Editing a nanobody against a DUF6922 protein

The site on this DUF6922 domain-containing protein, from the Microgenomates group, posed a mixed chemical problem. Its helices offered aliphatic and aromatic side chains with charged groups among them, next to a loop of glycine and aspartate. A binder had to cover the greasy surface without stranding polar groups away from water. Every structure and binding outcome described here was computed, not measured.

Target sequence: MSIPKFLQTYLASYDLSKMDIQRDKDIIITEILNKGDGKALDWLVKSYKRNEIKEIVSKPVRGSWMRSVLDYWIKVFDLDIPKLVYNKSIINLNPY

Starting nanobody: EVQLVESGGGLVEAGGSLRLSCVASGLTFSTSNTAWFRQVPGQEREFVSHIFRNGLFTYYADSVKGRFTISRDNAKNAMYLQMNELKPDDTAVYYCAASRNEKVFGIPESYYTFWGQGTQVTVSS

Predicted complex (target, then binder):
């Protein structure tokens, strides 16, 4: 499945033509959950199962998450993330 | 013109159940983030629950988690709040709220621009 062009806004530092939906799912899911609008989230849930999205949130990519966004999705998925992992995942320079 | 109309409030004994409904016109719930809030007179509105427009992600305040269930019927353009195991502390006016904001899903009252008139829920001990 090709990655739609409208997602380029949320994957600004990436060349979509070189991305793979399965190989790069950690990046794609993380960026869309942090930056995406409702249209992007609609695509995400058509492209990945709920448990796949939950898995990415449960092991959050280092340095990639806005705190308020991660807190929201942790509550949505009812997750318990170790404090060290949580703290390492947060973007320090992103005031939300 | 956007209108949100709540119904289903009433008087119920502690431990009982109620189901609130919110029907929208001028706004499509399947393309909007929607929520329930409640307010006790003299207090600020309190977030209760929200459902994302795709219907797959729901979020609950800790005080109601496990007892309340938010749901939606896109064919009727309606949103529901099933309230089980009601407590006197659940007594409040319940408001349906919606936002056309495509980018943000949120808990703060300020995120929502459209509000219903509210429906009273009273839980007797």
């Amino acid at each position: 499945m090709s990655i739609p062009k409208f997602l380029q806004t949320y994957l600004a530092s990436y060349d979509l033509s070189k991305m793979d939906i399965q190989r790069d799912k950690d990046i794609i899911i993380t960026e869309i959950l942090n930056k995406g609008d409702g249209k992007a989230l609609d695509w995400l849930v058509k492209s990945y199962k709920r448990n796949e999205i939950k898995e990415i949130v449960s092991k959050p990519v280092r340095g990639s998450w806005m705190r308020s966004v991660l807190d929201y999705w942790i509550k949505v998925f009812d997750l318990d993330i170790p404090k060290l992992v949580y703290n390492k995942s947060i973007i320090n320079l992103n005031p939300y | 013109e956007v209108q949100l109309v709540e119904s289903g409030g009433g008087l119920v004994e502690a431990g009982g159940s109620l189901r609130l409904s919110c029907v929208a016109s001028g706004l499509t719930f399947s393309t909007s983030n929607t929520a329930w809030f409640r307010q006790v007179p003299g207090q600020e509105r309190e977030f209760v629950s929200h459902i994302f427009r795709n219907g797959l992600f729901t979020y609950y305040a800790d005080s109601v988690k496990g007892r309340f269930t938010i749901s939606r019927d896109n064919a009727k353009n309606a949103m529901y709040l099933q309230m089980n195991e009601l407590k006197p502390d659940d007594t409040a006016v319940y408001y349906c709220a919606a936002s056309r904001n495509e980018k943000v899903f949120g808990i703060p009252e300020s995120y929502y621009t459209f509000w219903g008139q509210g429906t009273q829920v009273t839980v007797s001990s």

Residues are numbered sequentially along each chain, without an antibody numbering scheme. All edits were to the nanobody, and each mutant was compared with the working design, the best one up to that point.

The first mutant, L56H in CDR2, left predicted affinity about the same and was not kept. Histidine lay against target Val45 as leucine had, so this contact seemed to tolerate a more polar side chain.

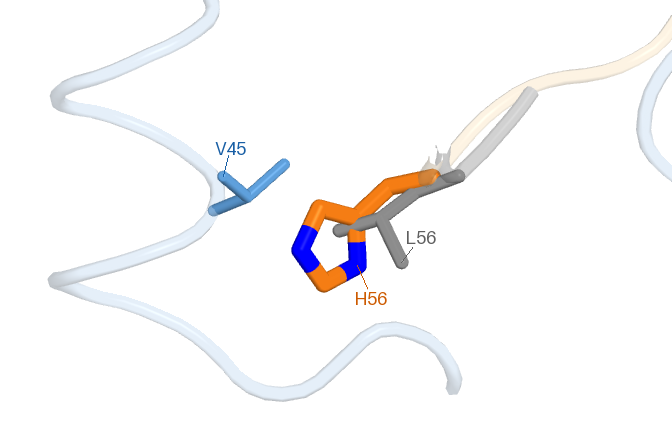
L56H beside target Val45, with the old side chain gray, the new one orange and target residues blue. The close-ups each come from a single predicted structure, whose polar contacts are dashed; the text counts only contacts that most of the models share.

With R53K in CDR2, predicted affinity decreased sharply. Arg53 had rested on target Gly38, hydrogen-bonded to its backbone and formed a salt bridge with target Asp42. The lysine mutant had no reliable pose. Charge alone was evidently insufficient, perhaps because arginine's broad guanidinium group can serve several acceptors at once.

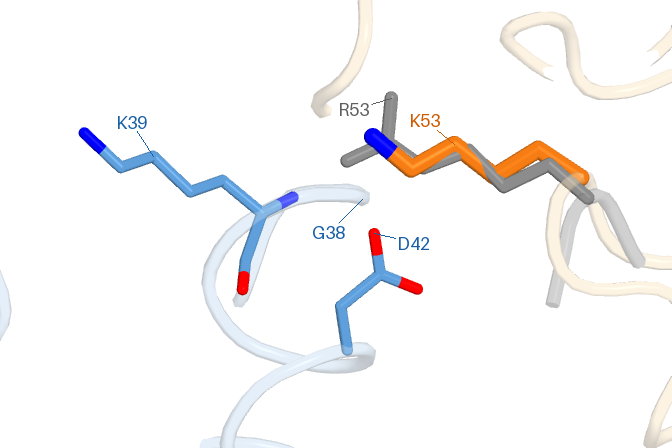
R53K with target Gly38, Lys39 and Asp42.

L56Y made no appreciable difference to predicted binding. Tyrosine kept the contact with target Val45 and added packing and hydrogen bonds with target Arg50, while binder Asn54 hydrogen-bonded to target Asp42. The extra contacts brought no evident benefit, and Leu56 stayed.

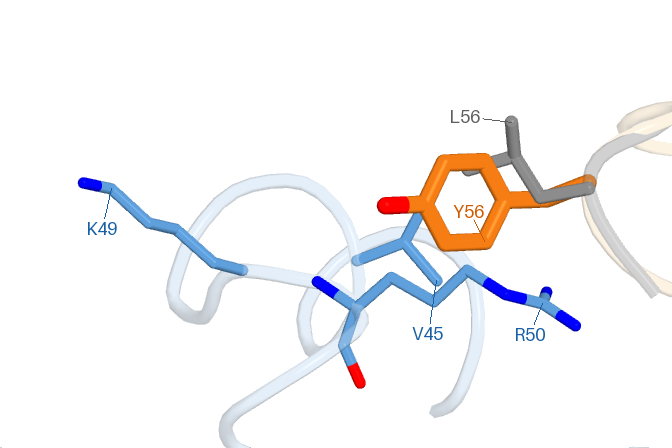
L56Y with target Val45, Lys49 and Arg50.

The mutant combining H50R, F57W and Y59F in CDR2 with F105W in CDR3 was predicted to bind worse. The original residues had covered the target's aromatic patch, with His50 hydrogen-bonded to target Tyr72, Phe57 and Phe105 against target Trp73, and Tyr59 hydrogen-bonded to target Lys75. No dependable pose emerged. Added bulk or lost hydrogen bonds could have been responsible, but no single edit could be blamed.

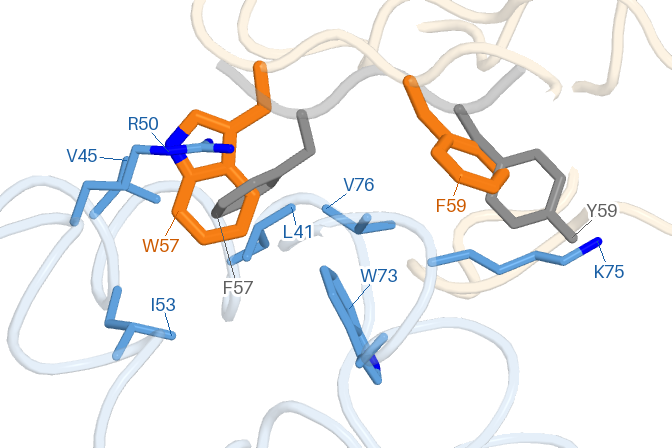
F57W and Y59F, with target residues including Val45, Trp73, Lys75 and Val76.

Y59K brought a large decrease in predicted affinity. The tyrosine ring had lain across target Tyr72, Lys75 and Val76. The mutant's placement was uncertain, but lysine gave up that flat surface and may have been repelled by target Lys75.

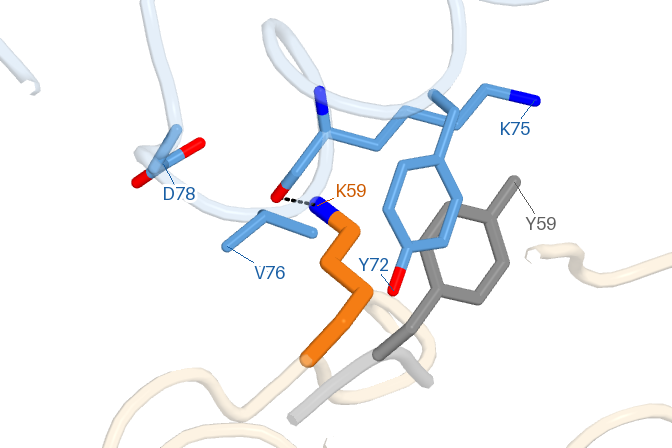
Y59K with target Tyr72, Lys75, Val76 and Asp78.

For E102G in CDR3, the prediction was worse binding. Glu102 had made a backbone-to-backbone hydrogen bond with target Gly38. Glycine can make that bond too, so its flexibility may have loosened the loop, though there was no trustworthy pose to show this.

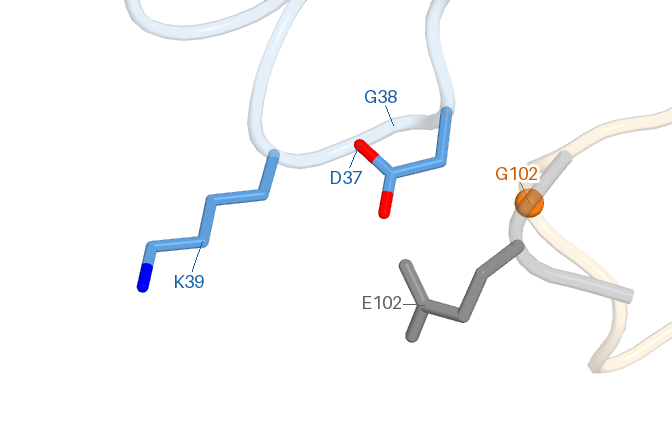
E102G with target Asp37, Gly38 and Lys39.

Together, H50M, L56Q, K103Q and F105I decreased predicted affinity. They removed the His50 side chain that hydrogen-bonded to target Tyr72 and the Phe105 ring that met target Leu41, Tyr72 and Trp73, and changed two more lightly engaged residues. The complex could not be modelled with confidence, leaving the cause open.

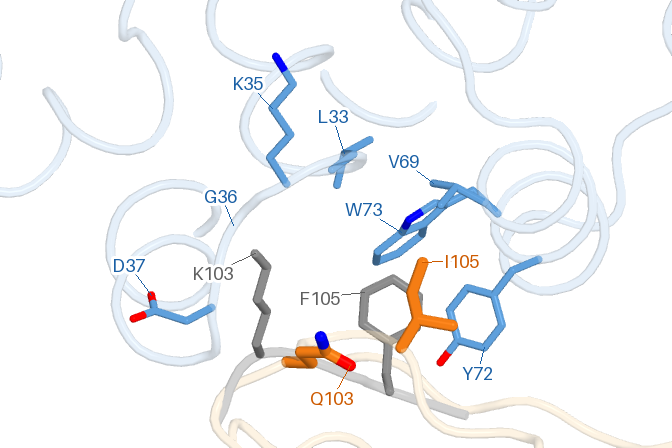
F105I and K103Q, with target residues including Gly36, Asp37, Tyr72 and Trp73.

R53T was predicted to bind worse. Threonine is neutral and probably too short to bridge target Gly38 and Asp42 as arginine had, and the pose was again uncertain. Taken with the lysine result, this suggested a need for arginine's particular reach and shape.

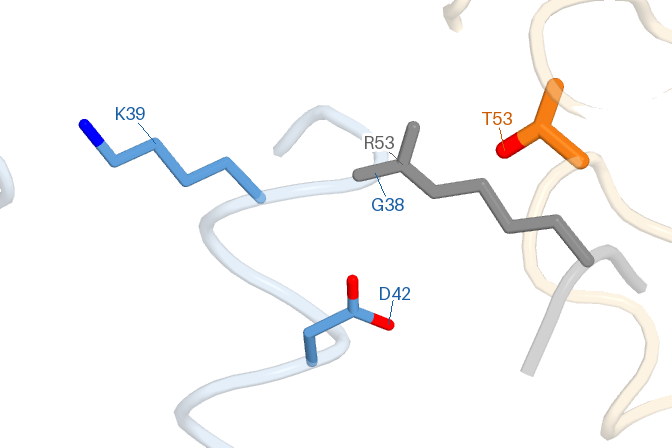
R53T with target Gly38, Lys39 and Asp42.

K103N in CDR3 increased predicted affinity, and the mutant became the working design. Lys103 had only grazed target Gly36 and Asp37, and asparagine made no lasting contact. Its neighbors shifted, however: binder Glu102 and Val104 settled against target Asp37, and Phe57 reached target Leu41 as Phe105 left it. The benefit may have come from how the loop sat.

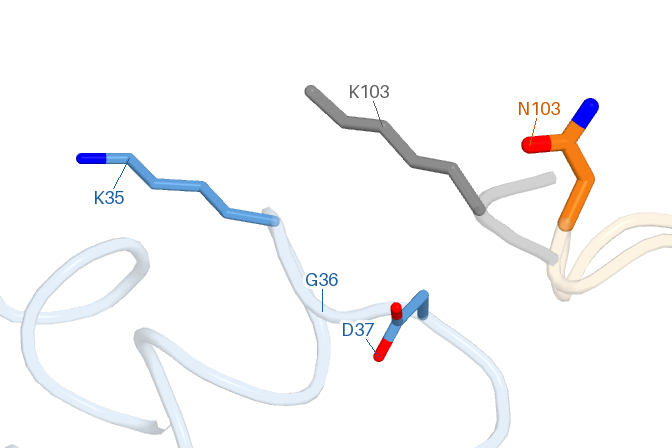
K103N with target Lys35, Gly36 and Asp37.

The next mutant, F52L in CDR2, was predicted to bind far better and was carried forward. Phenylalanine had pressed on target Leu41, whereas leucine only brushed target Leu41, Tyr72 and Trp73. Binder Tyr59 also lost its hydrogen bond to target Lys75. These contacts did not explain the gain, although a smaller hydrophobic residue may have let the surrounding surfaces fit better.

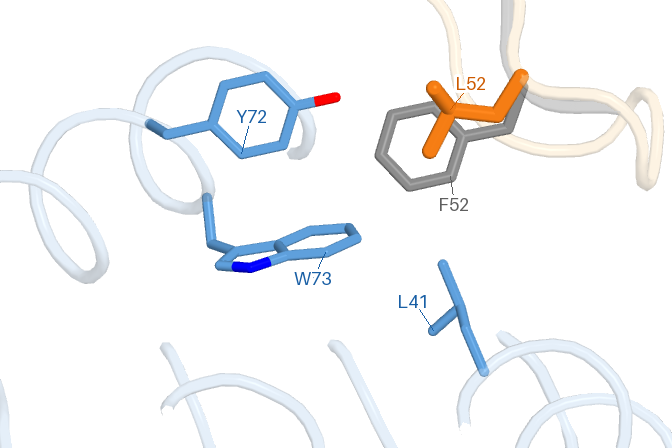
F52L with target Leu41, Tyr72 and Trp73.

When L52M, N54L, F57M and Y59R were combined, predicted affinity decreased greatly, and no credible pose remained. Leu52 and Asn54 had touched the target lightly, but Phe57 had spanned target Leu41, Val45, Trp73, Val76 and Phe77, with Tyr59 covering the adjoining surface. Losing both rings was a plausible cause, though the edits were not separated.

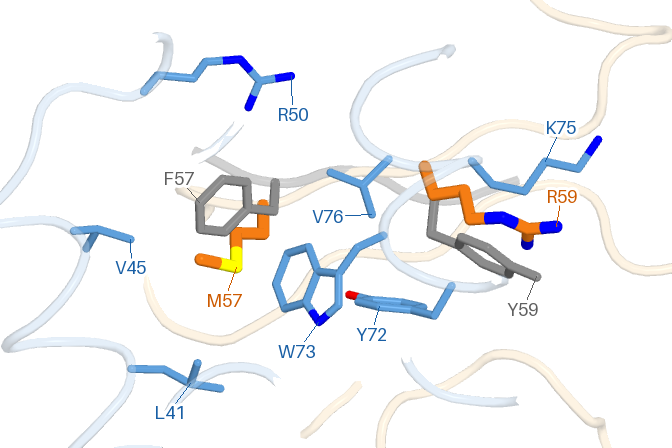
F57M and Y59R, with target residues including Val45, Tyr72, Trp73, Lys75 and Val76.

Predicted binding was essentially unchanged by R100Q in CDR3. Neither side chain held a steady contact with the target, which fitted the indifference to losing this charge. Arg100 was retained.

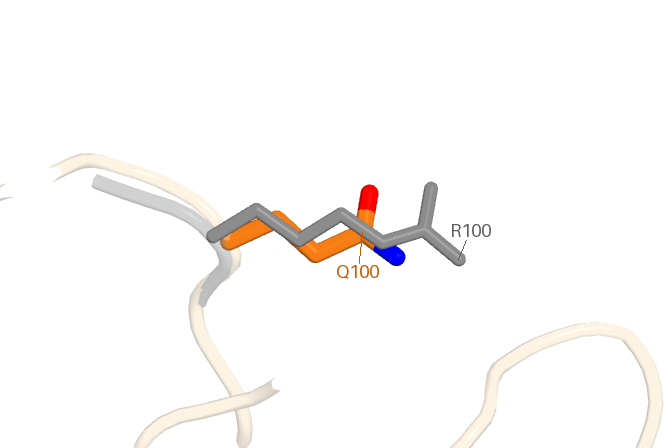
R100Q, with no target residue near enough to draw.

Y111D, also in CDR3, left predicted affinity roughly level and was set aside. Both tyrosine and aspartate stayed clear of the target. Binder Val104 lost contact with target Leu41 at no apparent cost.

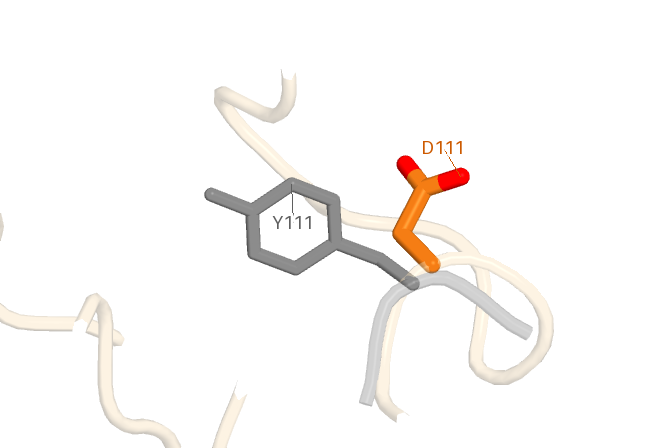
Y111D, with no target residue within drawing range.

A mutant carrying L52N, L56Y, R100G and E102D was predicted to bind far worse. Glu102 had packed on target Asp37 and hydrogen-bonded to the backbone of target Gly38 and Lys39, but the shorter aspartate made no steady contact. Asn52 put a polar amide beside target Leu41 and Tyr72, Tyr56 lacked the backbone hydrogen bond that Leu56 had to target Arg50, and Gly100 remained out of contact. Framework Asp62 and Lys65 also let go of target Lys75. Several losses probably contributed.

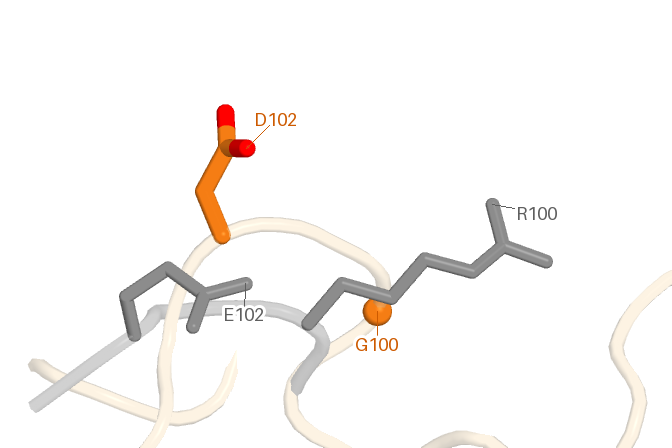
E102D and R100G, with the old binder overlaid on the new pose and no target residue close enough to draw.

F105R gave about the same predicted affinity and was not adopted. Arginine packed on target Val69 and Tyr72 just as phenylalanine had in the working design, suggesting that an aromatic ring was unnecessary here.

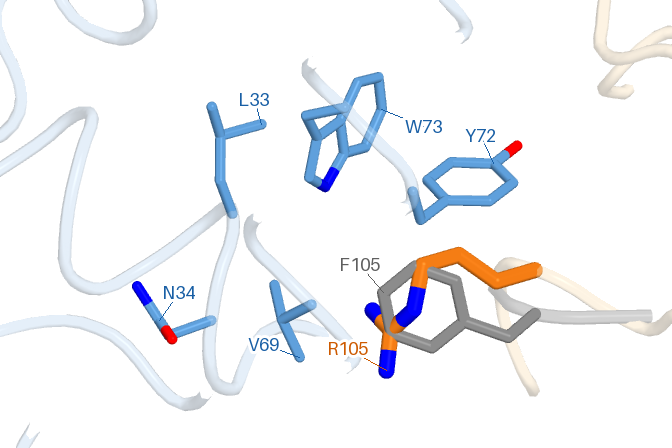
F105R, with target residues including Val69, Tyr72 and Trp73.

With N54S, L56M, F105K and Y111D together, predicted affinity increased, giving a new working design. Ser54 only skimmed target Val45, and Met56 added packing on target Arg50. Where Phe105 had faced target Val69 and Tyr72, Lys105 lay along target Gly36, Asp37 and Leu41 and hydrogen-bonded to the Gly36 backbone.

The CDR3 backbone pairing shifted too. Asn103 now bonded to target Gly38 and Glu102 to target Lys39, and Glu102 no longer sat close to the like charge of target Asp37. A better electrostatic match to this loop may have helped, but credit could not be assigned to one edit. Asp111 made no steady contact and had been neutral on its own.

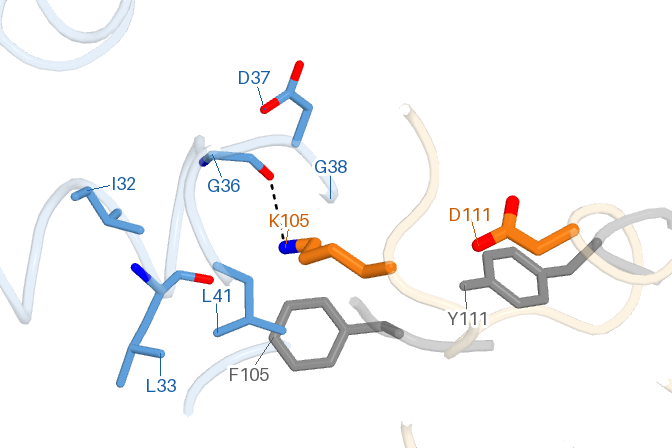
F105K and Y111D, with the old binder overlaid on the new pose and target residues including Gly36, Asp37, Gly38 and Leu41.

After Y59I, predicted affinity decreased steeply. Isoleucine still packed on target Tyr72, Lys75 and Val76, but could not make the hydrogen bond to Lys75 that tyrosine had regained. Binder Arg53, Lys65 and Glu102 also lost hydrogen bonds to the target backbone. Since F52L had improved the prediction while losing the same tyrosine bond, the ring's shape may have mattered as well, by positioning the wider interface.

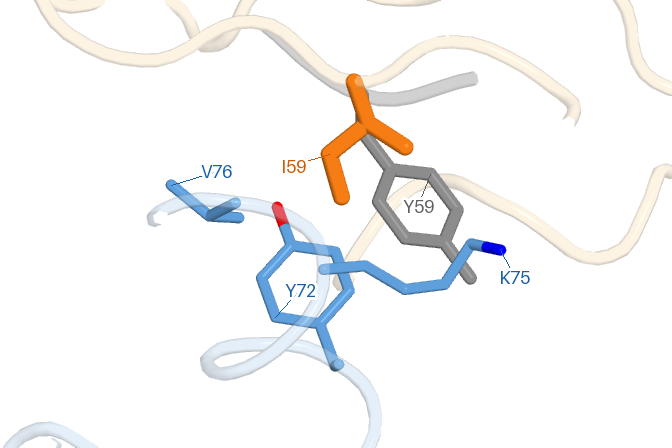
Y59I with target Tyr72, Lys75 and Val76.

The best design overall carried F52L, N54S, L56M, K103N, F105K and Y111D. It was predicted to bind far better than the starting nanobody, with a confidently modelled interface.

Final nanobody: EVQLVESGGGLVEAGGSLRLSCVASGLTFSTSNTAWFRQVPGQEREFVSHILRSGMFTYYADSVKGRFTISRDNAKNAMYLQMNELKPDDTAVYYCAASRNENVKGIPESDYTFWGQGTQVTVSS

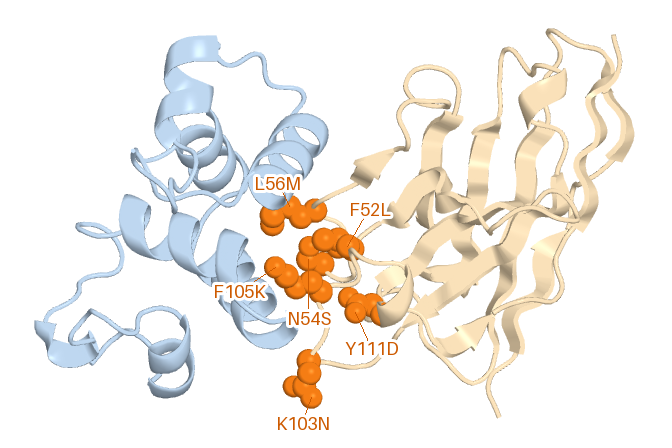
The final complex, with the target pale blue, the binder pale orange and side chains that differ from the start as orange spheres.

Against this target, the predictions favored arginine at binder position 53, bridging target Gly38 and Asp42, and tyrosine at 59, lying across target Tyr72, Lys75 and Val76. Binder Phe57 covered the hydrophobic patch around target Trp73, and His50 hydrogen-bonded to target Tyr72, although neither was edited alone. Framework Asp62 and Lys65 supplied opposite charges to target Lys75 and Asp78.

Leucine was preferred to phenylalanine at binder position 52. In CDR3, the favored arrangement set Glu102, Asn103 and Lys105 along the backbone from target Gly36 to Lys39, with the lysine supported only as part of a combination. Binder positions 56, 100 and 111 tolerated the single changes tried. The predictions argued against lysine or threonine at 53, lysine or isoleucine at 59, glycine at 102, and replacing several of the residues over the aromatic patch at once.